The starting design was a 126-residue nanobody directed at GTP cyclohydrolase, or possibly one domain of that enzyme. All structures and binding effects described here were predicted computationally, and experiments might show something different.

Target sequence: MSMFVVISTYKKSLDEIDKKREEHLAYVKNFILSGKFLAVGRKNPVNGAVIIAHNVTKNELEKIFRNDPYYLNGLAEYSITEFNPASFAKGIKETLKNLEK

Starting design: EVQLLESGGGLVQAGDSLRLSCAASGRTSIIQTMGWFRQAPGKEREFVAAINRSGSSTYYADSVKGRFTISRDNAKNTVYLQMNSLKPEDTAIYYCAASEIDLGELAYYKVLYTYWGQGTQVTVSS

Predicted structure:
Amino acid sequence: MSMFVVISTYKKSLDEIDKKREEHLAYVKNFILSGKFLAVGRKNPVNGAVIIAHNVTKNELEKIFRNDPYYLNGLAEYSITEFNPASFAKGIKETLKNLEK
Amino acid sequence: EVQLLESGGGLVQAGDSLRLSCAASGRTSIIQTMGWFRQAPGKEREFVAAINRSGSSTYYADSVKGRFTISRDNAKNTVYLQMNSLKPEDTAIYYCAASEIDLGELAYYKVLYTYWGQGTQVTVSS
């Protein structure tokens, strides 16, 4: 079972990023609702974002980010780290199995 | 498959209070965030307040902080907006909205809400 940490790095000012923020959030919403994105949030300090993903292949995840409004407008770049969880906190593994359905 | 029904709107004087209600029905178990937006004539729909499923987190637009309070009754699947010290600039159609996402700080973004009520008119005369 693969999981992913995706690191977004902004290439433009926050003012330019925020012009596309609603478009980006509408796009990202689809993957939160389908259970593929487990958590999404801006870094601290704000120079990008972090996404925790599962129930996808690496190729699918790359396609998802290539179609992100931020990527399409040259506003952000992404790195993807794949890992196989060795252990889970109580209840997490069952939750992930239910989201795959 | 979630339906939202607002009630409690009306015509009031500046300084008065009103309480809006939004009853949720249908597949209410999927709701993680509920909120209120408002739309004045000629303006875009704007965020007012939101509350998470447990009621532990609330969010307010700066323009209503200290005057409006959002609350919920999970046994009735209902959220409330207590509006105190009403001003003419609060005049708007008030919409209830719901999201399947625990929105947190993103509760301000209307695009993240999937379910919307038909709205209730609040008119505050000077």
């Amino acid at each position: 079972m693969s999981m992913f940490v995706v690191i977004s790095t902004y290439k433009k000012s926050l003012d330019e990023i925020d012009k596309k923020r609603e478009e980006h959030l509408a796009y990202v919403k689809n993957f939160i609702l389908s259970g593929k994105f487990l958590a999404v949030g801006r870094k601290n300090p704000v120079n990008g974002a972090v996404i925790i993903a599962h129930n996808v292949t690496k190729n699918e995840l790359e396609k998802i980010f290539r179609n992100d409004p931020y990527y399409l407008n040259g506003l952000a770049e992404y790195s993807i780290t794949e890992f196989n969880p060795a252990s889970f906190a109580k209840g997490i593994k069952e939750t992930l199995k239910n989201l795959e359905k | 498959e979630v339906q939202l029904l607002e009630s409690g709107g009306g015509l009031v004087q500046a300084g008065d209070s009103l309480r809006l209600s939004c009853a949720a029905s249908g597949r209410t178990s999927i709701i993680q965030t509920m909120g209120w937006f408002r739309q004045a004539p000629g303006k875009e729909r704007e965020f007012v307040a939101a509350i998470n499923r447990s009621g532990s987190s609330t969010y307010y637009a700066d323009s209503v902080k200290g005057r409006f309070t959002i609350s919920r009754d999970n046994a009735k699947n209902t959220v409330y907006l207590q509006m105190n010290s009403l001003k003419p600039e609060d005049t708007a159609i008030y919409y209830c909205a719901a999201s399947e996402i625990d929105l947190g700080e993103l509760a301000y973004y209307k695009v993240l809400y999937t379910y919307w009520g038909q709205g209730t008119q609040v008119t505050v005369s000077s």

Residues are numbered sequentially along each chain, not by an antibody scheme. The binder sat with its CDR3 loop against a helical stretch of the target. Its Glu100 rested on target Leu33, and Ile101 lay against Lys29, Ile32 and Leu33. Binder Leu106 touched Leu25, while Tyr109 covered Arg21, Glu22 and Leu25 and hydrogen-bonded to Arg21. Binder Val111 met Ala26, and Leu112 lay across Leu25 and Lys29. Target Lys29 also formed hydrogen bonds with Thr114 and the backbone of Val111.

Each new design was made from, and compared with, the best one so far, called the template.

## Design 1: positions 101, 106 and 109

Mutating binder isoleucine 101 to threonine, leucine 106 to histidine and tyrosine 109 to threonine was predicted to make binding much weaker. The design could not be placed on the target with confidence. The original side chains had covered target Leu25, Ile32 and Leu33, so the more polar replacements probably gave up hydrophobic packing. Their separate effects were unknown, and the starting design remained the template.

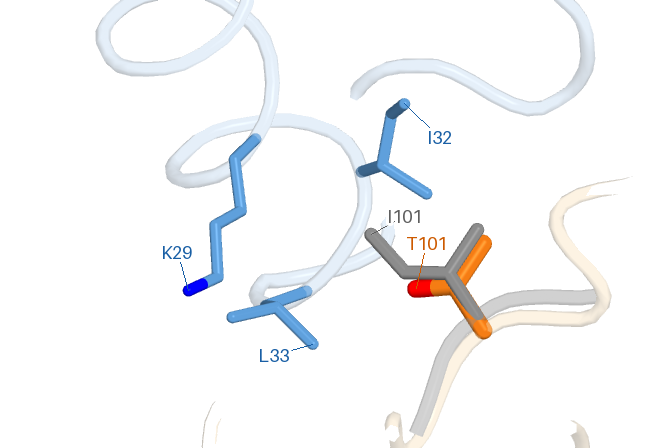
Isoleucine 101 to threonine, laid onto the earlier design's pose near target Lys29, Ile32 and Leu33, with the old side chain gray, the new one orange and target residues blue. Only one of the repeated predictions is pictured each time, with dashes for its possible hydrogen bonds; the text counts only contacts that most of the models share.

## Design 2: positions 102, 106 and 114

With binder aspartate 102 changed to glutamate, leucine 106 to phenylalanine and threonine 114 to aspartate, affinity was estimated to be higher than the template's. Asp114 formed a salt bridge with target Lys29, where threonine had offered a hydrogen bond. Phe106 lay against Arg42 on a target strand, whereas leucine had touched Leu25. Position 102 made no lasting contact in either form.

Elsewhere, binder Glu105 gained a salt bridge with Arg42, Val111 shifted from Ala26 to Glu22, and the backbone hydrogen bond to Lys29 passed from Val111 to Leu112. Binder Tyr109 lost its hydrogen bond to Arg21. The new charge pairs plausibly helped, although no single mutation could be credited. This design became the template.

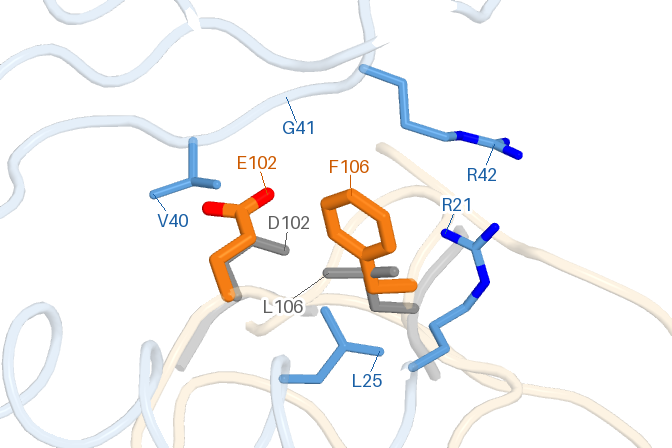
Leucine 106 to phenylalanine and aspartate 102 to glutamate, shown with target Arg21, Leu25, Val40, Gly41 and Arg42.

## Design 3: position 113

After mutation of binder tyrosine 113 to asparagine, the binder was expected to hold the target far more loosely than the template did. No reliable pose emerged. Tyr113 had only grazed target Lys29, so its contacts did not explain the loss. Its ring may have supported the shape of the loop, and the tyrosine was kept.

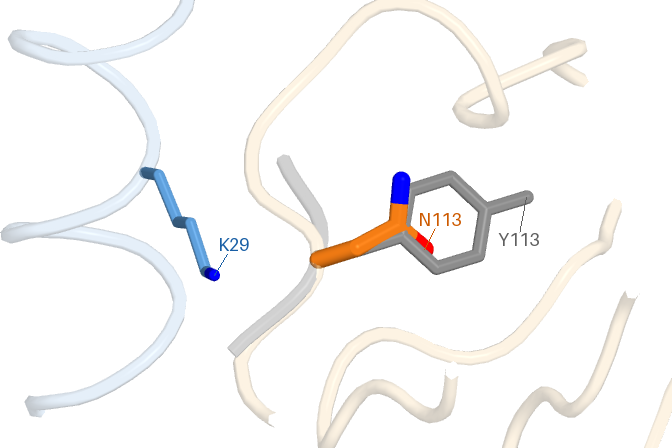
Tyrosine 113 to asparagine, laid onto the earlier design's pose beside target Lys29.

## Design 4: position 111

With binder valine 111 changed to tyrosine, the modelled grip on the target loosened greatly. Valine had rested against target Glu22, while the tyrosine design had no dependable placement. A large ring may have been hard to accommodate so close to the helix. The mutation was dropped.

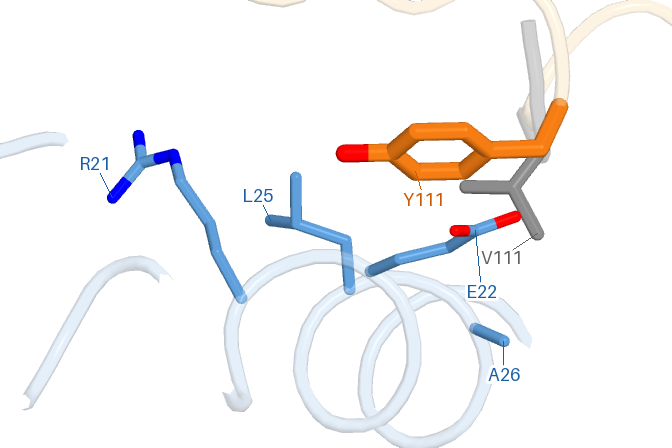
Valine 111 to tyrosine, shown with target Arg21, Glu22, Leu25 and Ala26.

## Design 5: position 112

Changing binder leucine 112 to histidine was predicted to weaken binding sharply. Leucine had packed against target Leu25 and Lys29, with its backbone hydrogen-bonded to the latter, and the histidine design found no convincing pose. A polar imidazole was probably a poor partner for Leu25 and the hydrocarbon stem of Lys29. The template was unchanged.

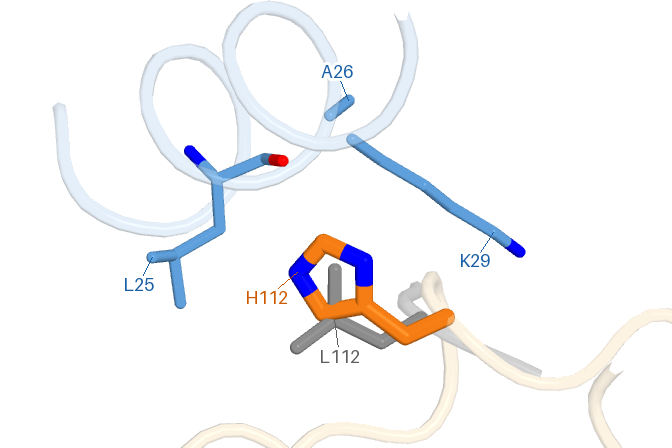
Leucine 112 to histidine, shown with target Leu25, Ala26 and Lys29.

## Design 6: positions 99, 109 and 111

The design combining binder serine 99 to tryptophan, tyrosine 109 to tryptophan and valine 111 to histidine had an estimated affinity far below the template's. Its position on the target was uncertain. Ser99 had scarcely reached target Lys29, Tyr109 had covered Arg21, Glu22 and Leu25, and Val111 had met Glu22. Every replacement was larger, which suggested crowding without showing where. None was retained.

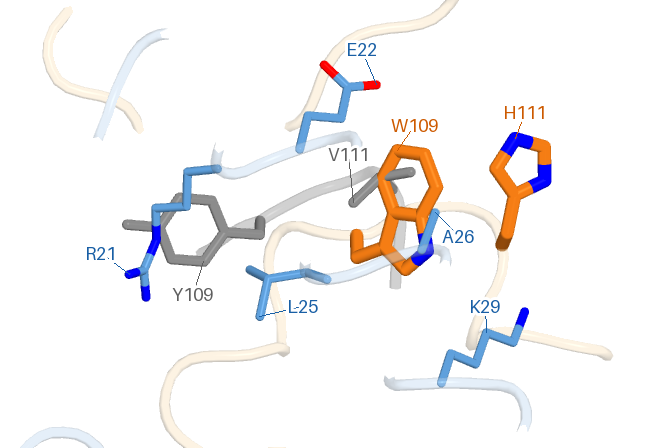
Tyrosine 109 to tryptophan and valine 111 to histidine, shown with target Arg21, Glu22, Leu25, Ala26 and Lys29.

## Design 7: position 111

After mutation of binder valine 111 to proline, the computed hold on the target was much looser than the template's. Valine's contact with target Glu22 gave way to a complex with no trustworthy pose. Proline is close to valine in size, but it restricts the backbone and lacks an amide hydrogen, so it may have distorted the loop. Valine stayed.

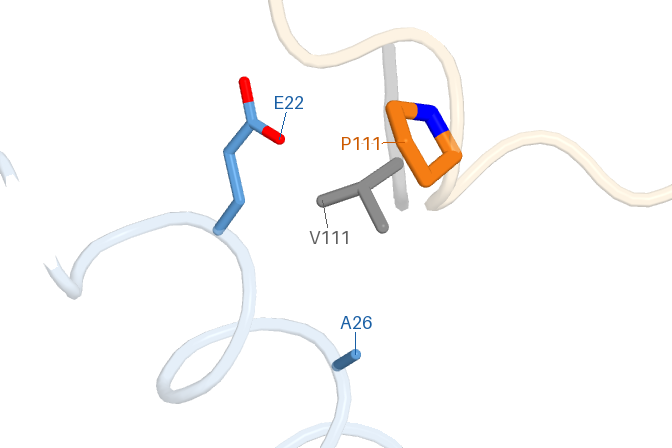
Valine 111 to proline, shown with target Glu22 and Ala26.

## Design 8: positions 30, 106 and 111

With binder isoleucine 30 changed to arginine, phenylalanine 106 to leucine and valine 111 to alanine, the predicted grip loosened considerably. Position 30, in CDR1, made no stable contact before or after. Leu106 returned to target Leu25 in place of phenylalanine's contact with Arg42, and binder Glu105 lost its salt bridge to that arginine. Ala111 still touched Glu22 and added a backbone hydrogen bond to it, while binder Tyr109 regained its bond to Arg21.

The new hydrogen bonds apparently did not make up for the smaller side chains and the lost Arg42 contacts, though the mutations' effects could not be separated. The template stood.

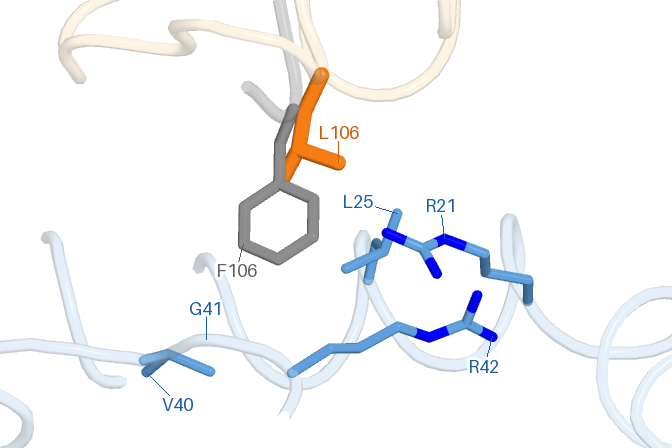
Phenylalanine 106 to leucine, shown with target Arg21, Leu25, Val40, Gly41 and Arg42.

## Design 9: position 112

Mutating binder leucine 112 to isoleucine was expected to make binding much weaker. Isoleucine still touched target Lys29 but lost both the packing against Leu25 and the backbone hydrogen bond. Binder Phe106 also left Arg42, while Tyr109 recovered its hydrogen bond to Arg21. Because the two isomers are similarly hydrophobic, shape was the likely cause: isoleucine branches nearer the backbone and may not have spanned both target residues. The mutation was discarded.

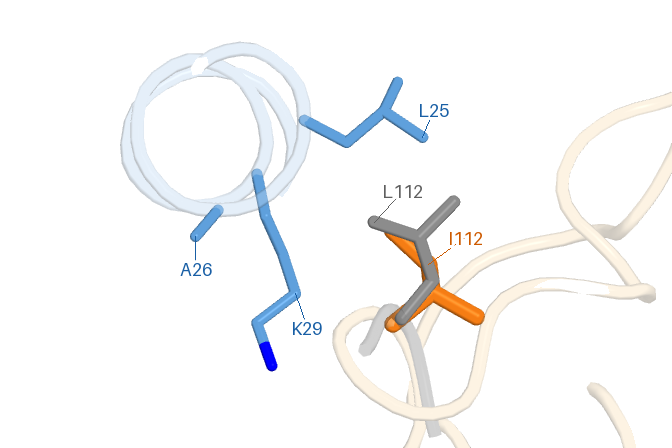
Leucine 112 to isoleucine, shown with target Leu25, Ala26 and Lys29.

## Design 10: positions 108, 109 and 112

For the combination of binder tyrosine 108 to phenylalanine, tyrosine 109 to glutamate and leucine 112 to lysine, estimated affinity fell far below the template's. No credible pose was found. Tyr108 had made no consistent contact, but Tyr109 and Leu112 had both lain against target Leu25. Placing charges over that leucine, one of them also beside the like-charged Lys29, was a plausible cause, although no mutation was isolated. The template was kept.

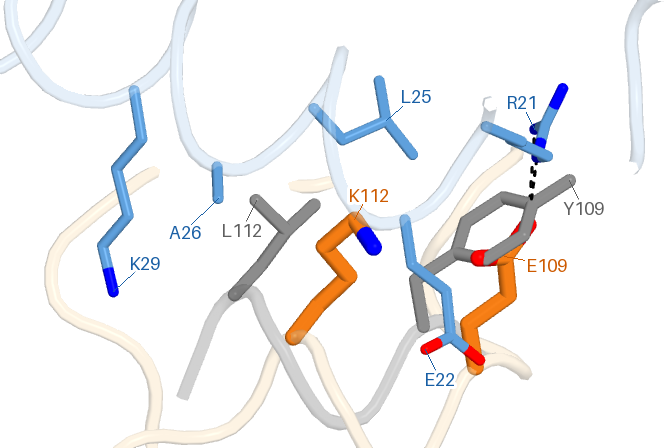
Tyrosine 109 to glutamate and leucine 112 to lysine, shown with target Arg21, Glu22, Leu25, Ala26 and Lys29.

## Design 11: position 112

After mutation of binder leucine 112 to phenylalanine, the binder was predicted to hold the target more tightly than the template did. Phenylalanine kept the packing against target Leu25 and Lys29, while the backbone hydrogen bond to Lys29 passed back to binder Val111. That valine moved from Glu22 to Ala26, Phe106 moved from Arg42 to Val40, and Ile101 lost contact with Lys29.

The broad nonpolar ring probably covered this patch better than leucine, without histidine's polarity or isoleucine's early branch. This design became the template.

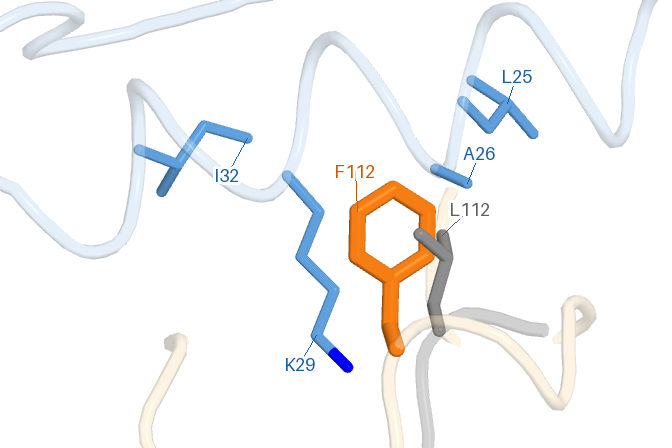
Leucine 112 to phenylalanine, shown with target Leu25, Ala26, Lys29 and Ile32.

## Design 12: position 110

With binder lysine 110 changed to histidine, the modelled grip neither tightened nor loosened appreciably. Lysine had only brushed target Glu22, whereas histidine hydrogen-bonded to it. Such a bond may yield little if it merely replaces bonds to water. Lysine was retained.

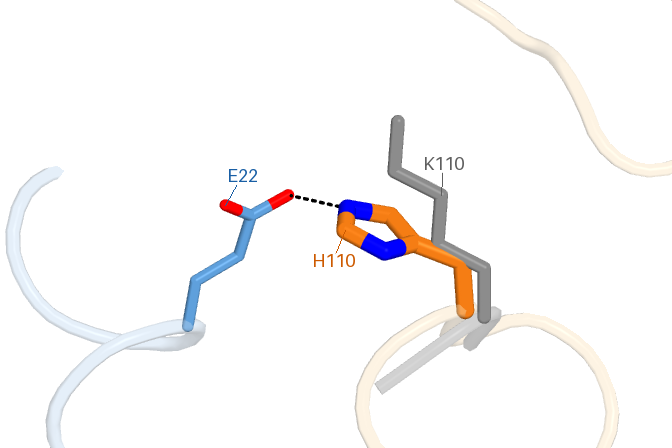
Lysine 110 to histidine, shown with target Glu22.

## Design 13: position 101

Changing binder isoleucine 101 to tyrosine was predicted to weaken binding substantially. Isoleucine had packed against target Ile32 and Leu33, but tyrosine reached only Leu33. Elsewhere in the binder, Tyr109 gained a hydrogen bond to Arg21, Val111 reached Leu25 and Phe112 reached Leu33. These additions did not compensate, which suggested that a compact aliphatic side chain against Ile32 mattered more. Isoleucine was kept.

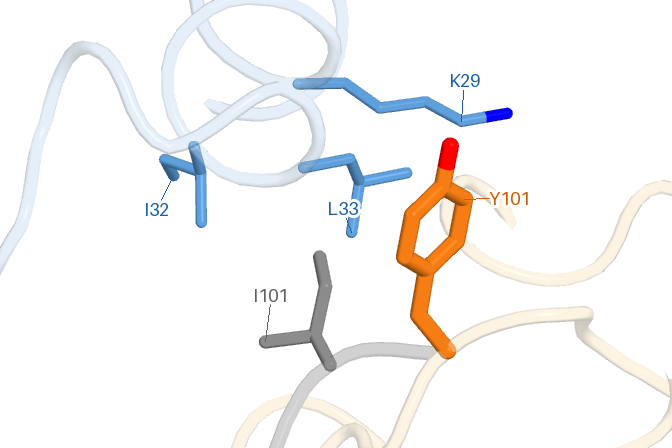
Isoleucine 101 to tyrosine, shown with target Lys29, Ile32 and Leu33.

## Design 14: position 114

The design with binder aspartate 114 changed to leucine had a far lower estimated affinity than the template, and it could not be positioned reliably. Leucine could form neither aspartate's salt bridge with target Lys29 nor the hydrogen bond that threonine had made at the start. The charged tip of that lysine therefore appeared to need a polar partner here. Aspartate remained.

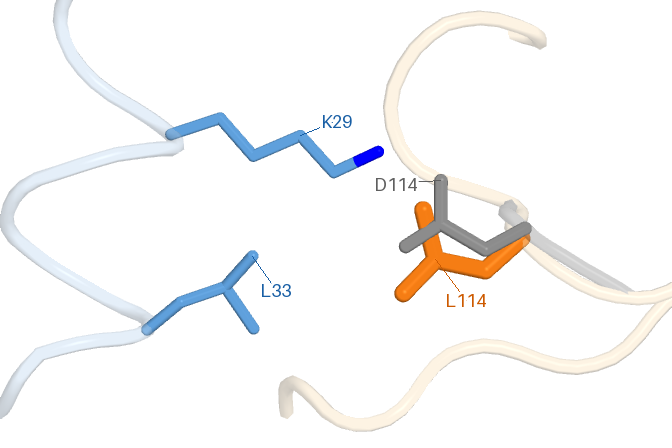
Aspartate 114 to leucine, laid onto the earlier design's pose near target Lys29 and Leu33.

## Design 15: position 108

After mutation of binder tyrosine 108 to isoleucine, the computed hold on the target was tighter than the template's. Neither residue made a persistent target contact, so direct interactions did not explain the gain. Binder Val111 did add packing against target Leu25, hinting that the loop had settled differently. This design became the template.

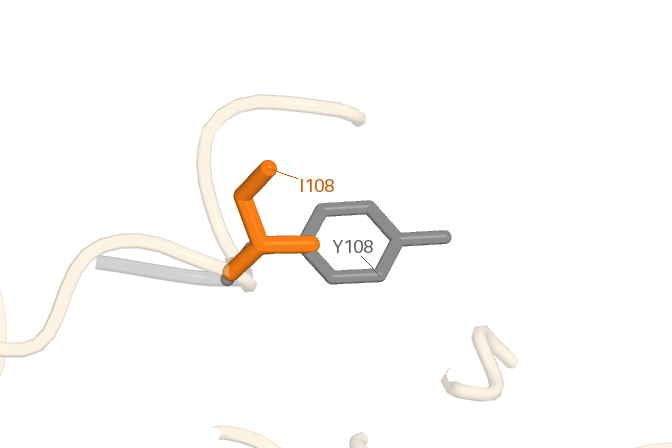
Tyrosine 108 to isoleucine, with no target residue close enough to be drawn.

## Design 16: position 109

With binder tyrosine 109 changed to asparagine, the predicted grip loosened. In this template, tyrosine lay against target Arg21, Leu25 and Arg42 and hydrogen-bonded to Arg42. Asparagine retained only the Leu25 contact, presumably because it was too short to reach the arginines and lacked a ring to lay against them. Tyrosine was kept.

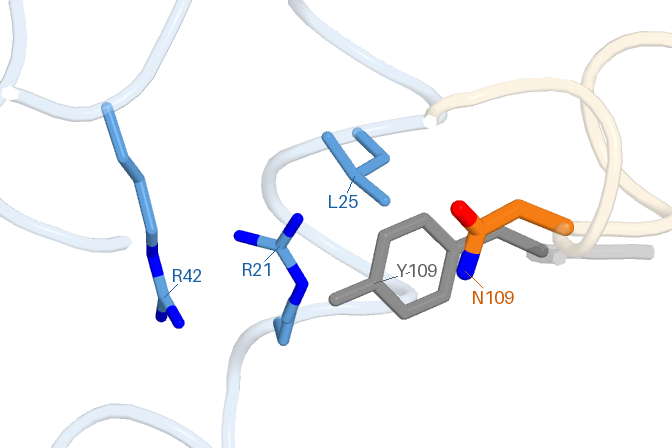
Tyrosine 109 to asparagine, shown with target Arg21, Leu25 and Arg42.

## The best design

Design 15 was the best overall, with a confidently modelled interface and far stronger predicted binding than the starting design. It carried aspartate 102 to glutamate, leucine 106 to phenylalanine, tyrosine 108 to isoleucine, leucine 112 to phenylalanine and threonine 114 to aspartate.

Final sequence: EVQLLESGGGLVQAGDSLRLSCAASGRTSIIQTMGWFRQAPGKEREFVAAINRSGSSTYYADSVKGRFTISRDNAKNTVYLQMNSLKPEDTAIYYCAASEIELGEFAIYKVFYDYWGQGTQVTVSS

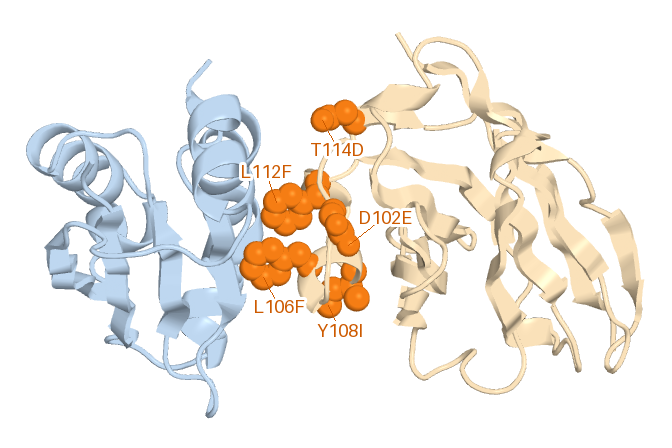
The whole final complex, with the target pale blue, the binder pale orange and the side chains that differ from the start as orange spheres.

## What the predictions favored

The predictions favored a CDR3 that surrounded target Leu25 with hydrophobic side chains and gave Lys29 both nonpolar cover and polar partners. Binder position 112 did best with phenylalanine across those two residues, and position 114 with aspartate paired to the lysine. Position 111 suited valine, which met Leu25 and Ala26 while its backbone bonded to Lys29. Isoleucine at 101 covered Ile32 and Leu33, and tyrosine at 109 extended from Leu25 to Arg21 and Arg42. Phenylalanine at 106 linked Leu25 with Val40, although its contribution was never isolated. Tyrosine at 113 and isoleucine at 108 were also preferred despite little or no target contact.

The predictions argued against histidine or isoleucine at 112, tyrosine or proline at 111, tyrosine at 101, asparagine at 109 or 113, and leucine at 114. Extra hydrogen bonds to target Arg21 or Glu22 were no sign of stronger predicted binding, and did not justify giving up hydrophobic fit or the charge pair with Lys29.